# Designing a minibinder for NAD(P)H dehydrogenase from Lactobacillales

Target sequence: MTTTIIYAHPYSKSFNNAILKKVSEKYKSDYRVIDLYKEEFNPVYSSNELSLFKYGETEDDKVEEYQKILKESSKLVFIFPIWWNGMPAILKGFIDKVFKMNFAYVDSPRGVEGLLTNIDSVDIVTSSKSPTWYLKFFSGNAIQKVFIKSTLKQAGIKNASWKNFGSIKKSTKKQREKFLKNL

Starting binder: DDDDDDEEEFSPEVIAEYAAGFSPKQLKKFKKVIKKYAGPPDLDGIRAKAAKSGNPNVSYLLELLEADQ

Predicted structure:
Amino acid sequence: MTTTIIYAHPYSKSFNNAILKKVSEKYKSDYRVIDLYKEEFNPVYSSNELSLFKYGETEDDKVEEYQKILKESSKLVFIFPIWWNGMPAILKGFIDKVFKMNFAYVDSPRGVEGLLTNIDSVDIVTSSKSPTWYLKFFSGNAIQKVFIKSTLKQAGIKNASWKNFGSIKKSTKKQREKFLKNL
Amino acid sequence: DDDDDDEEEFSPEVIAEYAAGFSPKQLKKFKKVIKKYAGPPDLDGIRAKAAKSGNPNVSYLLELLEADQ
């Protein structure tokens, strides 16, 4: 089973792209990349696509492809900038349209039961304008509480970690290189 | 000049910038966060920022940090 990197940044010369390159080097040839902007993923539900949600089905060829990739994956790496305390809209649309009922979870009398149990771990690597401590302690800690706890765990993914490069606009080359080295 | 990447998130400039808008409750929390995660804070730098701005929130944070000496 292999590592899948889900990457969401529109600029090829961004620090998030440098993160992508470094993470790709770590996994050598045993990985694949879903580059949402490059693949022009459509994050918006149509009424027809939404009607398929509870069946875990899709008329979107990209959603079908991504679901197959996720079922073949043992590890995910999400790479994105934090915009408005959360993920970019295109990545949120990936979660919305790919994590369907009967694919990522099922309803049961006791609540939600996660189905993505083939995924042993998830790494979340982000960048932000705000300092990391501000996001965690003064701005709601949304990656940890919403994405990890309330999304990934409910999809059956029990091991997730978050690493953020904060204060990116004030950062130095040395700081960026040190962050990349420790990935 | 050696480990300045960790210090940028907790530089005196960044600390003063955020402290200026914090409530007293947030300032007490901010002191705990600085103490636990920043390593030894640059108290002289923060003092200089407090003096330059005249902001009572920055001064209060400095008092909280100094009280743990």

All structures and binding effects here are computed predictions, not experimental measurements.

## The first helix and the aromatic patch

Problem: Does a binder with tryptophan in place of Glu8, threonine in place of Glu9 and glutamine in place of Val33 improve on the start?

Solution: No, it is predicted to be a large step backward. Originally, Glu9 in the first helix hydrogen-bonds to target Thr132 and Gly166, Glu8 grazes target Gln175, and Val33 in the third helix meets target Phe137. The variant has no reliable pose. Threonine may be too short to replace Glu9, but any of these replacements could contribute.

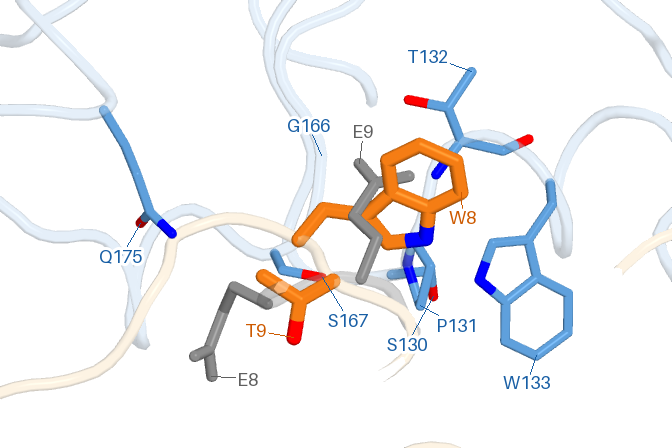
Threonine in place of Glu9 and tryptophan in place of Glu8, overlaid on the earlier pose near target Thr132 and Gln175, with old side chains gray, new ones orange and target residues blue. The close-ups each come from a single predicted structure, whose polar contacts are dashed; the text goes by what most predictions agree on, which may be fewer bonds.

Problem: Judge lysine in place of Asp5, leucine in place of Phe22 and tryptophan in place of Tyr37: does binding drop?

Solution: Yes, predicted binding drops steeply, and no convincing complex emerges. Lysine reverses the charge that pairs with target Lys178. Leucine removes a loop ring resting on target Tyr134 and Phe138, while tryptophan adds bulk beside target Phe137. These effects cannot be separated.

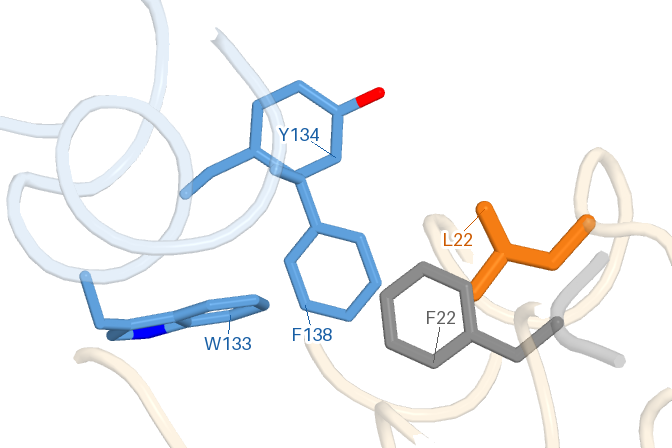
Leucine in place of Phe22, near target Tyr134 and Phe138.

Problem: Evaluate glutamate in place of Asp2, serine in place of Asp4 and aspartate in place of Glu9.

Solution: This variant probably underperforms the start. Binder positions 2 and 4 make no lasting contact before or after. Aspartate, one methylene shorter than Glu9, loses its hydrogen bonds, suggesting that reach matters. The binder shifts, Glu8 takes over bonding to target Thr132, and Asp5 loses its salt bridge.

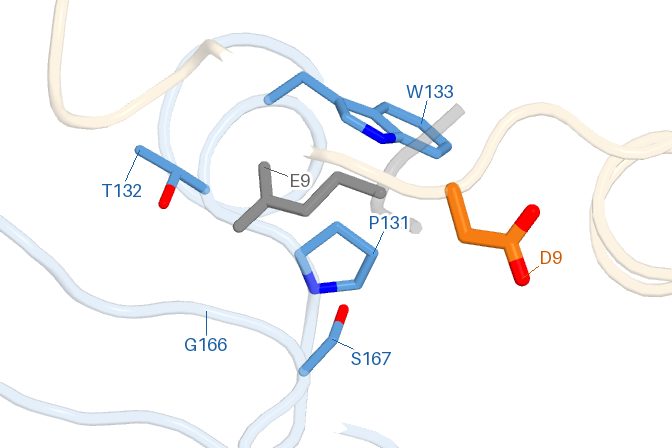
Aspartate in place of Glu9, near target Thr132 and Gly166.

Problem: Suppose we introduce methionine in place of Tyr18, tyrosine in place of Phe22 and tryptophan in place of Tyr37. What happens to binding?

Solution: Predicted binding decreases sharply. In the start, Tyr18 in the second helix lies against target Pro131, Trp133 and Tyr134, while Phe22 and Tyr37 cover neighboring rings. Flexible methionine may suit this surface less than a flat ring, though the variant cannot be placed reliably enough to tell.

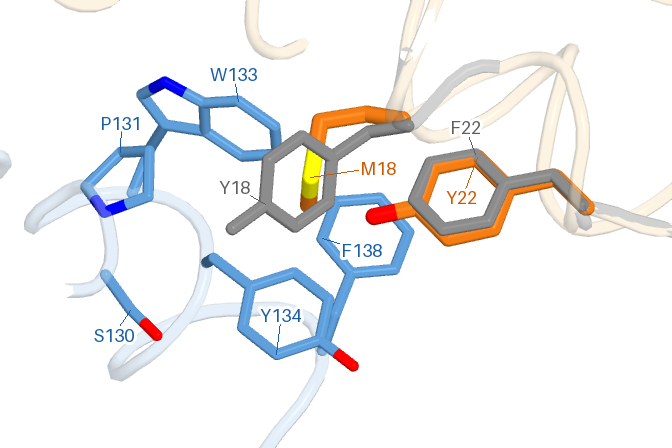
Methionine in place of Tyr18 and tyrosine in place of Phe22, overlaid on the earlier pose near target Trp133 and Tyr134.

Problem: Are proline in place of Asp2, arginine in place of Asp6 and valine in place of Lys29 an improvement?

Solution: No, the prediction is a step backward. Valine still touches target Phe138 but cannot supply Lys29's hydrogen bond to the target Phe137 backbone. Position 2 stays free, and Arg6 newly reaches target Phe165, Gly166 and Gln175. Losses apparently outweigh those gains: the pose moves, breaking Asp5's salt bridge and Glu9's bonds to target Thr132.

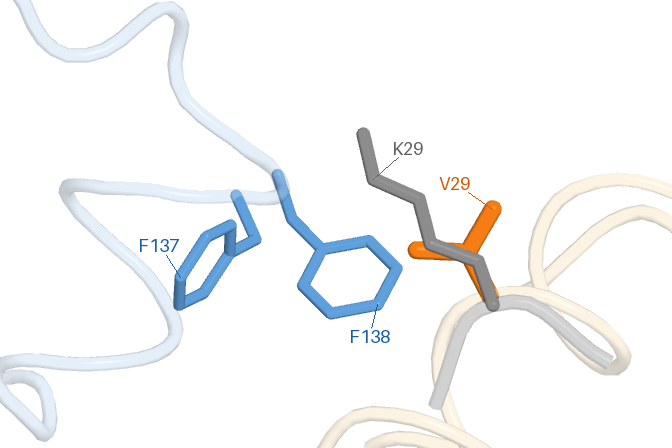
Valine in place of Lys29, near target Phe137 and Phe138.

## The target's strand and its surroundings

Problem: Judge glutamine in place of Asp6, histidine in place of Glu8 and glutamine in place of Lys49: does binding drop?

Solution: No, predicted binding climbs, making this the best design so far. Where Glu8 hardly engages, His8 nestles against target Phe165, Ser167, Ser171 and Gln175 and hydrogen-bonds to the target Gly166 backbone. Gln6 gains contact with target Thr132, Asp5 bonds to target Asn182, and position 49 stays free. The polar histidine ring plausibly helps, but is not tested alone.

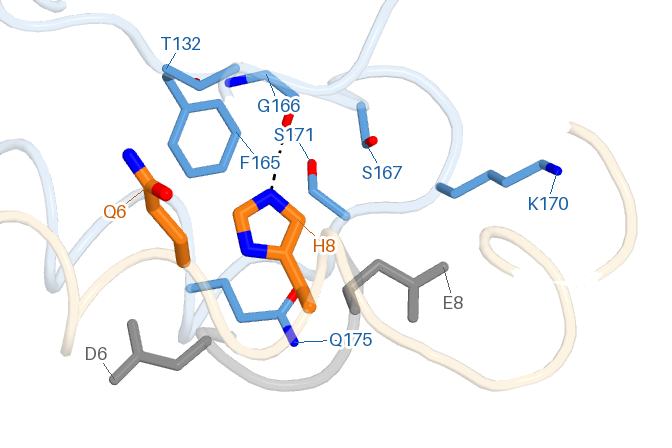
Histidine in place of Glu8 and glutamine in place of Asp6, near target Thr132, Phe165 and Gly166.

Problem: Evaluate alanine in place of Glu17, methionine in place of Gln26 and valine in place of Phe30.

Solution: This variant probably matches the best design so far, and is not kept. Alanine gives up a salt bridge to target Lys170. Positions 26 and 30 still meet target Phe138, but the smaller valine misses target Trp133. New contacts may compensate: Val14 settles against target Pro131 and Lys170, and Tyr18 bonds to target Ser130.

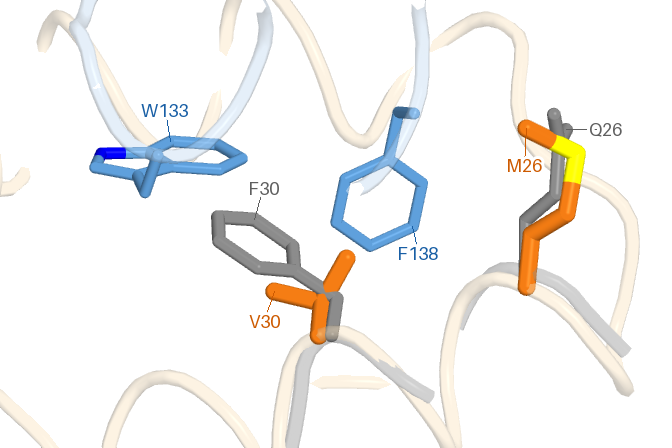
Valine in place of Phe30 and methionine in place of Gln26, near target Trp133 and Phe138.

Problem: What happens to binding with aspartate in place of both His8 and Glu9?

Solution: Modelled binding decreases. Asp8 trades histidine's contacts for one with target Trp133, and Asp9 disengages, again suggesting that charge without reach is insufficient. In the altered pose, Gln6 finds target Phe165 and Gly166, but Glu17 parts from target Lys170.

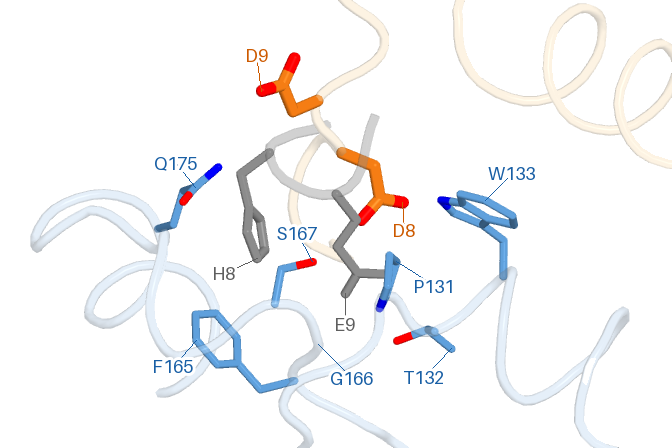
Aspartate in place of His8 and Glu9, near target Trp133 and Gly166.

Problem: Do serine in place of Asp4, leucine in place of Glu9 and threonine in place of Val33 improve binding?

Solution: No, a major setback is predicted, with no dependable pose. Asp4 only brushes target Lys178, so the other replacements seem likelier causes. Leucine cannot form glutamate's side-chain hydrogen bonds, and threonine brings a hydroxyl to a nonpolar contact with target Phe137.

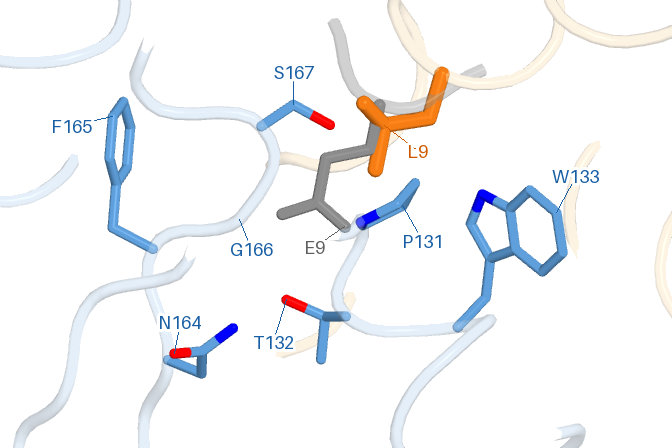
Leucine in place of Glu9, near target Thr132 and Gly166.

Problem: Judge isoleucine in place of both Val14 and Val33: does binding drop?

Solution: No, computed binding rises, and both replacements are carried forward. In the second helix, Val14 only skims the surface, whereas Ile14 rests against target Lys170. Ile33 keeps the contact with target Phe137. An extra carbon may fill space better at either site.

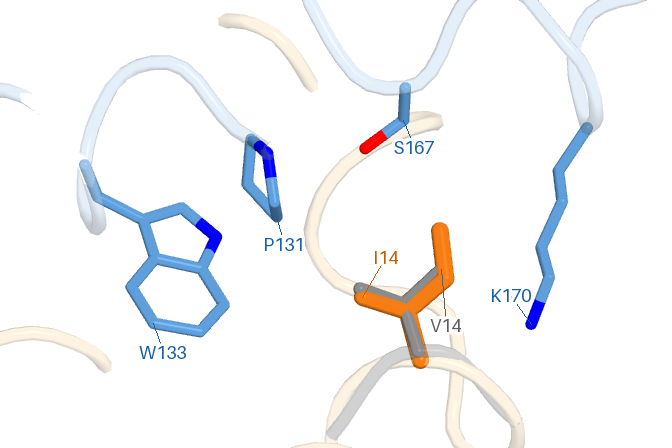
Isoleucine in place of Val14, near target Pro131 and Lys170.

Problem: Evaluate glutamate in place of His8, aspartate in place of Glu9 and methionine in place of Phe10.

Solution: This variant probably falls far below the best design so far. Met10 keeps contact with target Trp133, but Asp9 loses Glu9's hydrogen bonds. As the binder shifts, Glu8 bonds to target Thr132, histidine's contacts vanish, and Gln26 leaves target Phe138. A neighboring glutamate appears a poor substitute for Glu9.

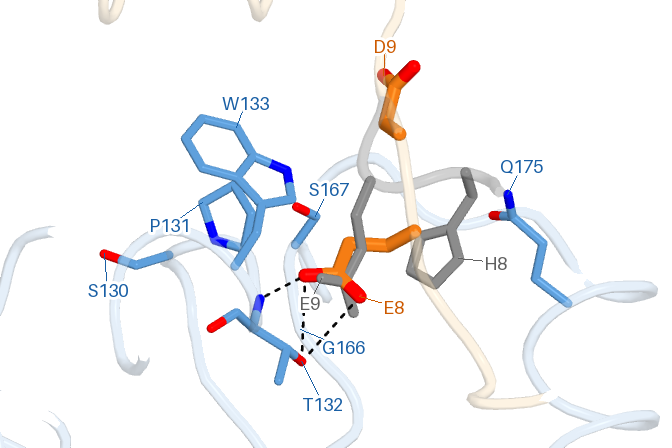
Aspartate in place of Glu9 and glutamate in place of His8, near target Thr132 and Trp133.

Problem: Suppose we introduce asparagine in place of Asp2, arginine in place of Glu9 and lysine in place of Glu13. How does binding respond?

Solution: Expected binding decreases greatly, and no trustworthy pose is found. Asp2 and Glu13 have no stable contacts to lose. Arginine is the likelier cause, since it puts a long, positive hydrogen-bond donor where glutamate acts as an acceptor.

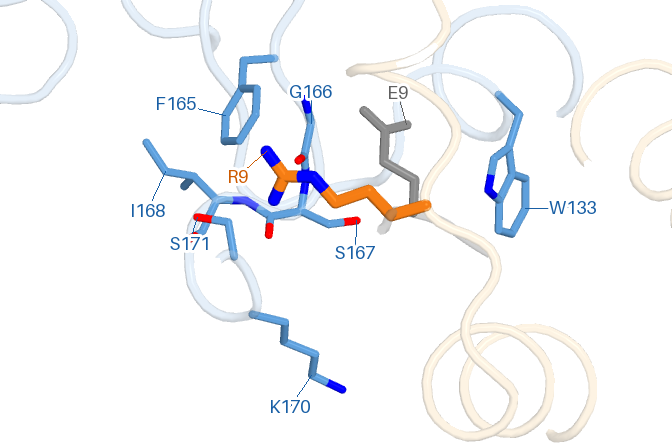
Arginine in place of Glu9, overlaid on the earlier pose near target Trp133 and Gly166.

## The aromatic patch and the polar rim

Problem: Are valine in place of Asp4, tyrosine in place of Phe22 and isoleucine in place of Tyr37 an improvement?

Solution: No, they are a predicted step backward. Position 4 stays free, and Ile37 still meets target Phe137. Tyr22 keeps target Phe138 but loses target Tyr134, and Gln26 also loses its contact. The added hydroxyl may disturb the fit, though removing the ring at position 37 could matter too.

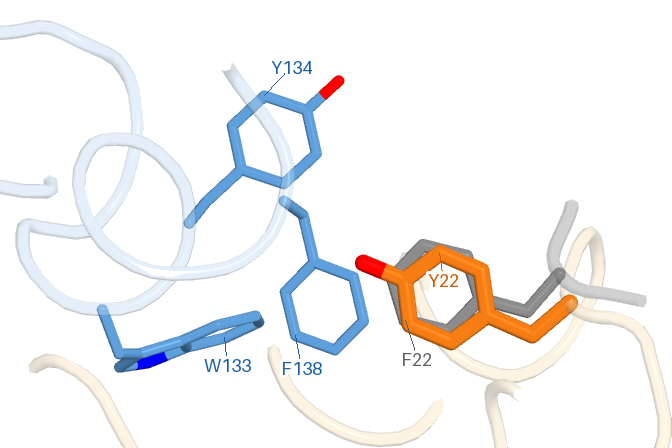
Tyrosine in place of Phe22, near target Tyr134 and Phe138.

Problem: Judge alanine in place of Glu7, leucine in place of Phe30 and serine in place of Asn55: does binding drop?

Solution: No, predicted binding climbs, and all three are kept. Leu30 touches target Trp133 and Phe138 just as phenylalanine does, while positions 7 and 55 remain unengaged. The contacts do not explain the gain.

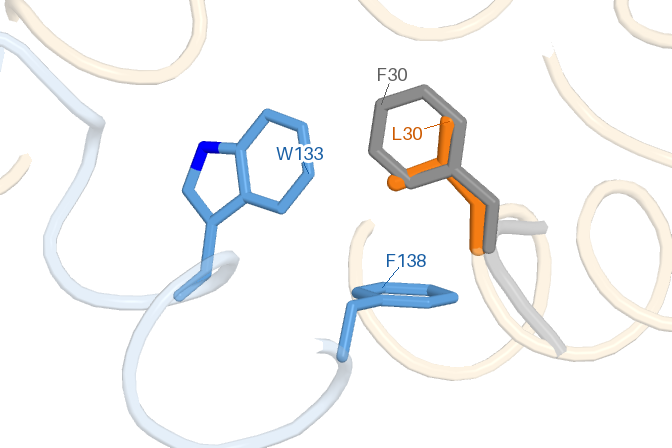
Leucine in place of Phe30, near target Trp133 and Phe138.

Problem: Evaluate asparagine in place of Asp5, valine in place of His8 and histidine in place of Ile33.

Solution: This variant probably trails the best design so far by a wide margin. Asp5's links, now to target Lys163 and Asn182, disappear. Asn5 takes over His8's contacts with target Phe165 and Gly166, while Val8 lies against target Lys170, Ser171 and Gln175. His33 keeps target Phe137 but loses target Phe138. Lost charge pairing and poorer nonpolar packing may both contribute.

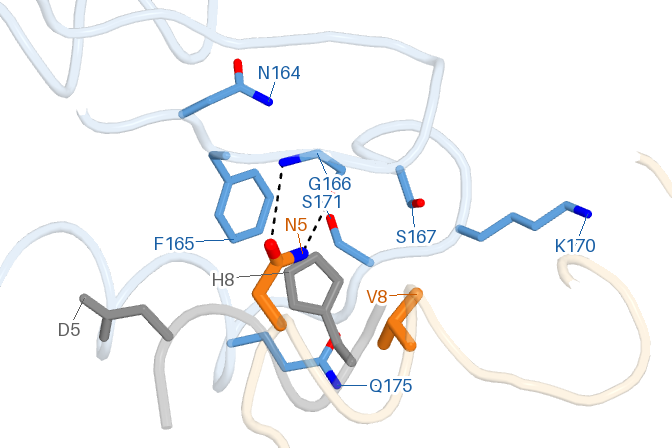
Valine in place of His8 and asparagine in place of Asp5, near target Phe165, Gly166 and Gln175.

Problem: What happens to binding with glycine in place of Asp5, tryptophan in place of Phe10 and phenylalanine in place of Tyr18?

Solution: Predicted binding stays about level, and the variant is not adopted. Trp10 still meets target Trp133, and Phe18 keeps tyrosine's packing without its hydrogen bond to target Ser130. Glycine forfeits Asp5's polar links, perhaps offset as Asp3 bonds to the target Asn164 backbone and Gln6 reaches target Phe165 and Phe179.

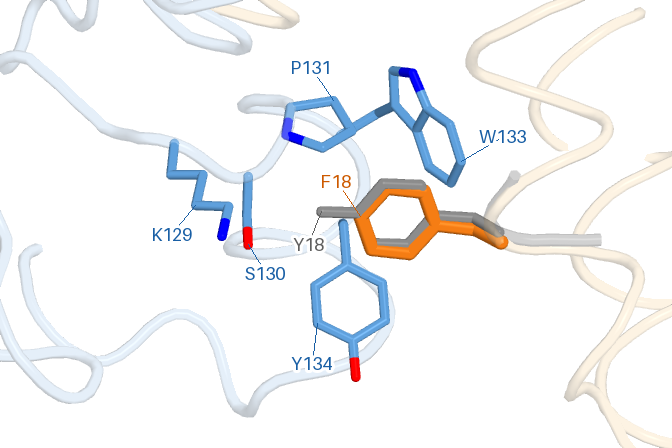
Phenylalanine in place of Tyr18, near target Ser130, Pro131 and Tyr134.

## The whole interface

The best design overall is: DDDDDQAHEFSPEIIAEYAAGFSPKQLKKLKKIIKKYAGPPDLDGIRAQAAKSGSPNVSYLLELLEADQ

It carries Gln6, Ala7, His8, Ile14, Leu30, Ile33, Gln49 and Ser55. Its interface is modelled with confidence, and its predicted binding is far better than the start's.

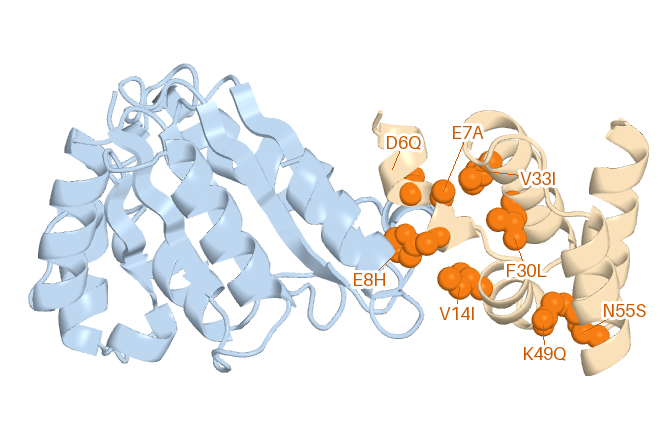
The final complex, with the target pale blue, the binder pale orange and the replaced side chains as orange spheres.

Because replacements always come in groups, single-position preferences remain inferences. The predictions most consistently favor glutamate at binder position 9, spanning target Thr132 and Gly166: every variant that replaces it fares worse, even with aspartate. Beside it, His8 appears to suit the strand at target Phe165 and Gly166.

Over target Trp133, Tyr134, Phe137 and Phe138, the predictions favor rings at binder positions 10 and 18, along with Phe22, Leu30, Ile33 and Tyr37. Lys29 adds a hydrogen bond to the target backbone, and Ile14 adds nonpolar packing. The salt bridges from Asp5 and Glu17, like Tyr18's hydroxyl, seem dispensable when other contacts compensate. The predictions argue against altering Glu9, putting valine at position 29 or a polar side chain at position 33, and replacing Phe22 and Tyr37 together.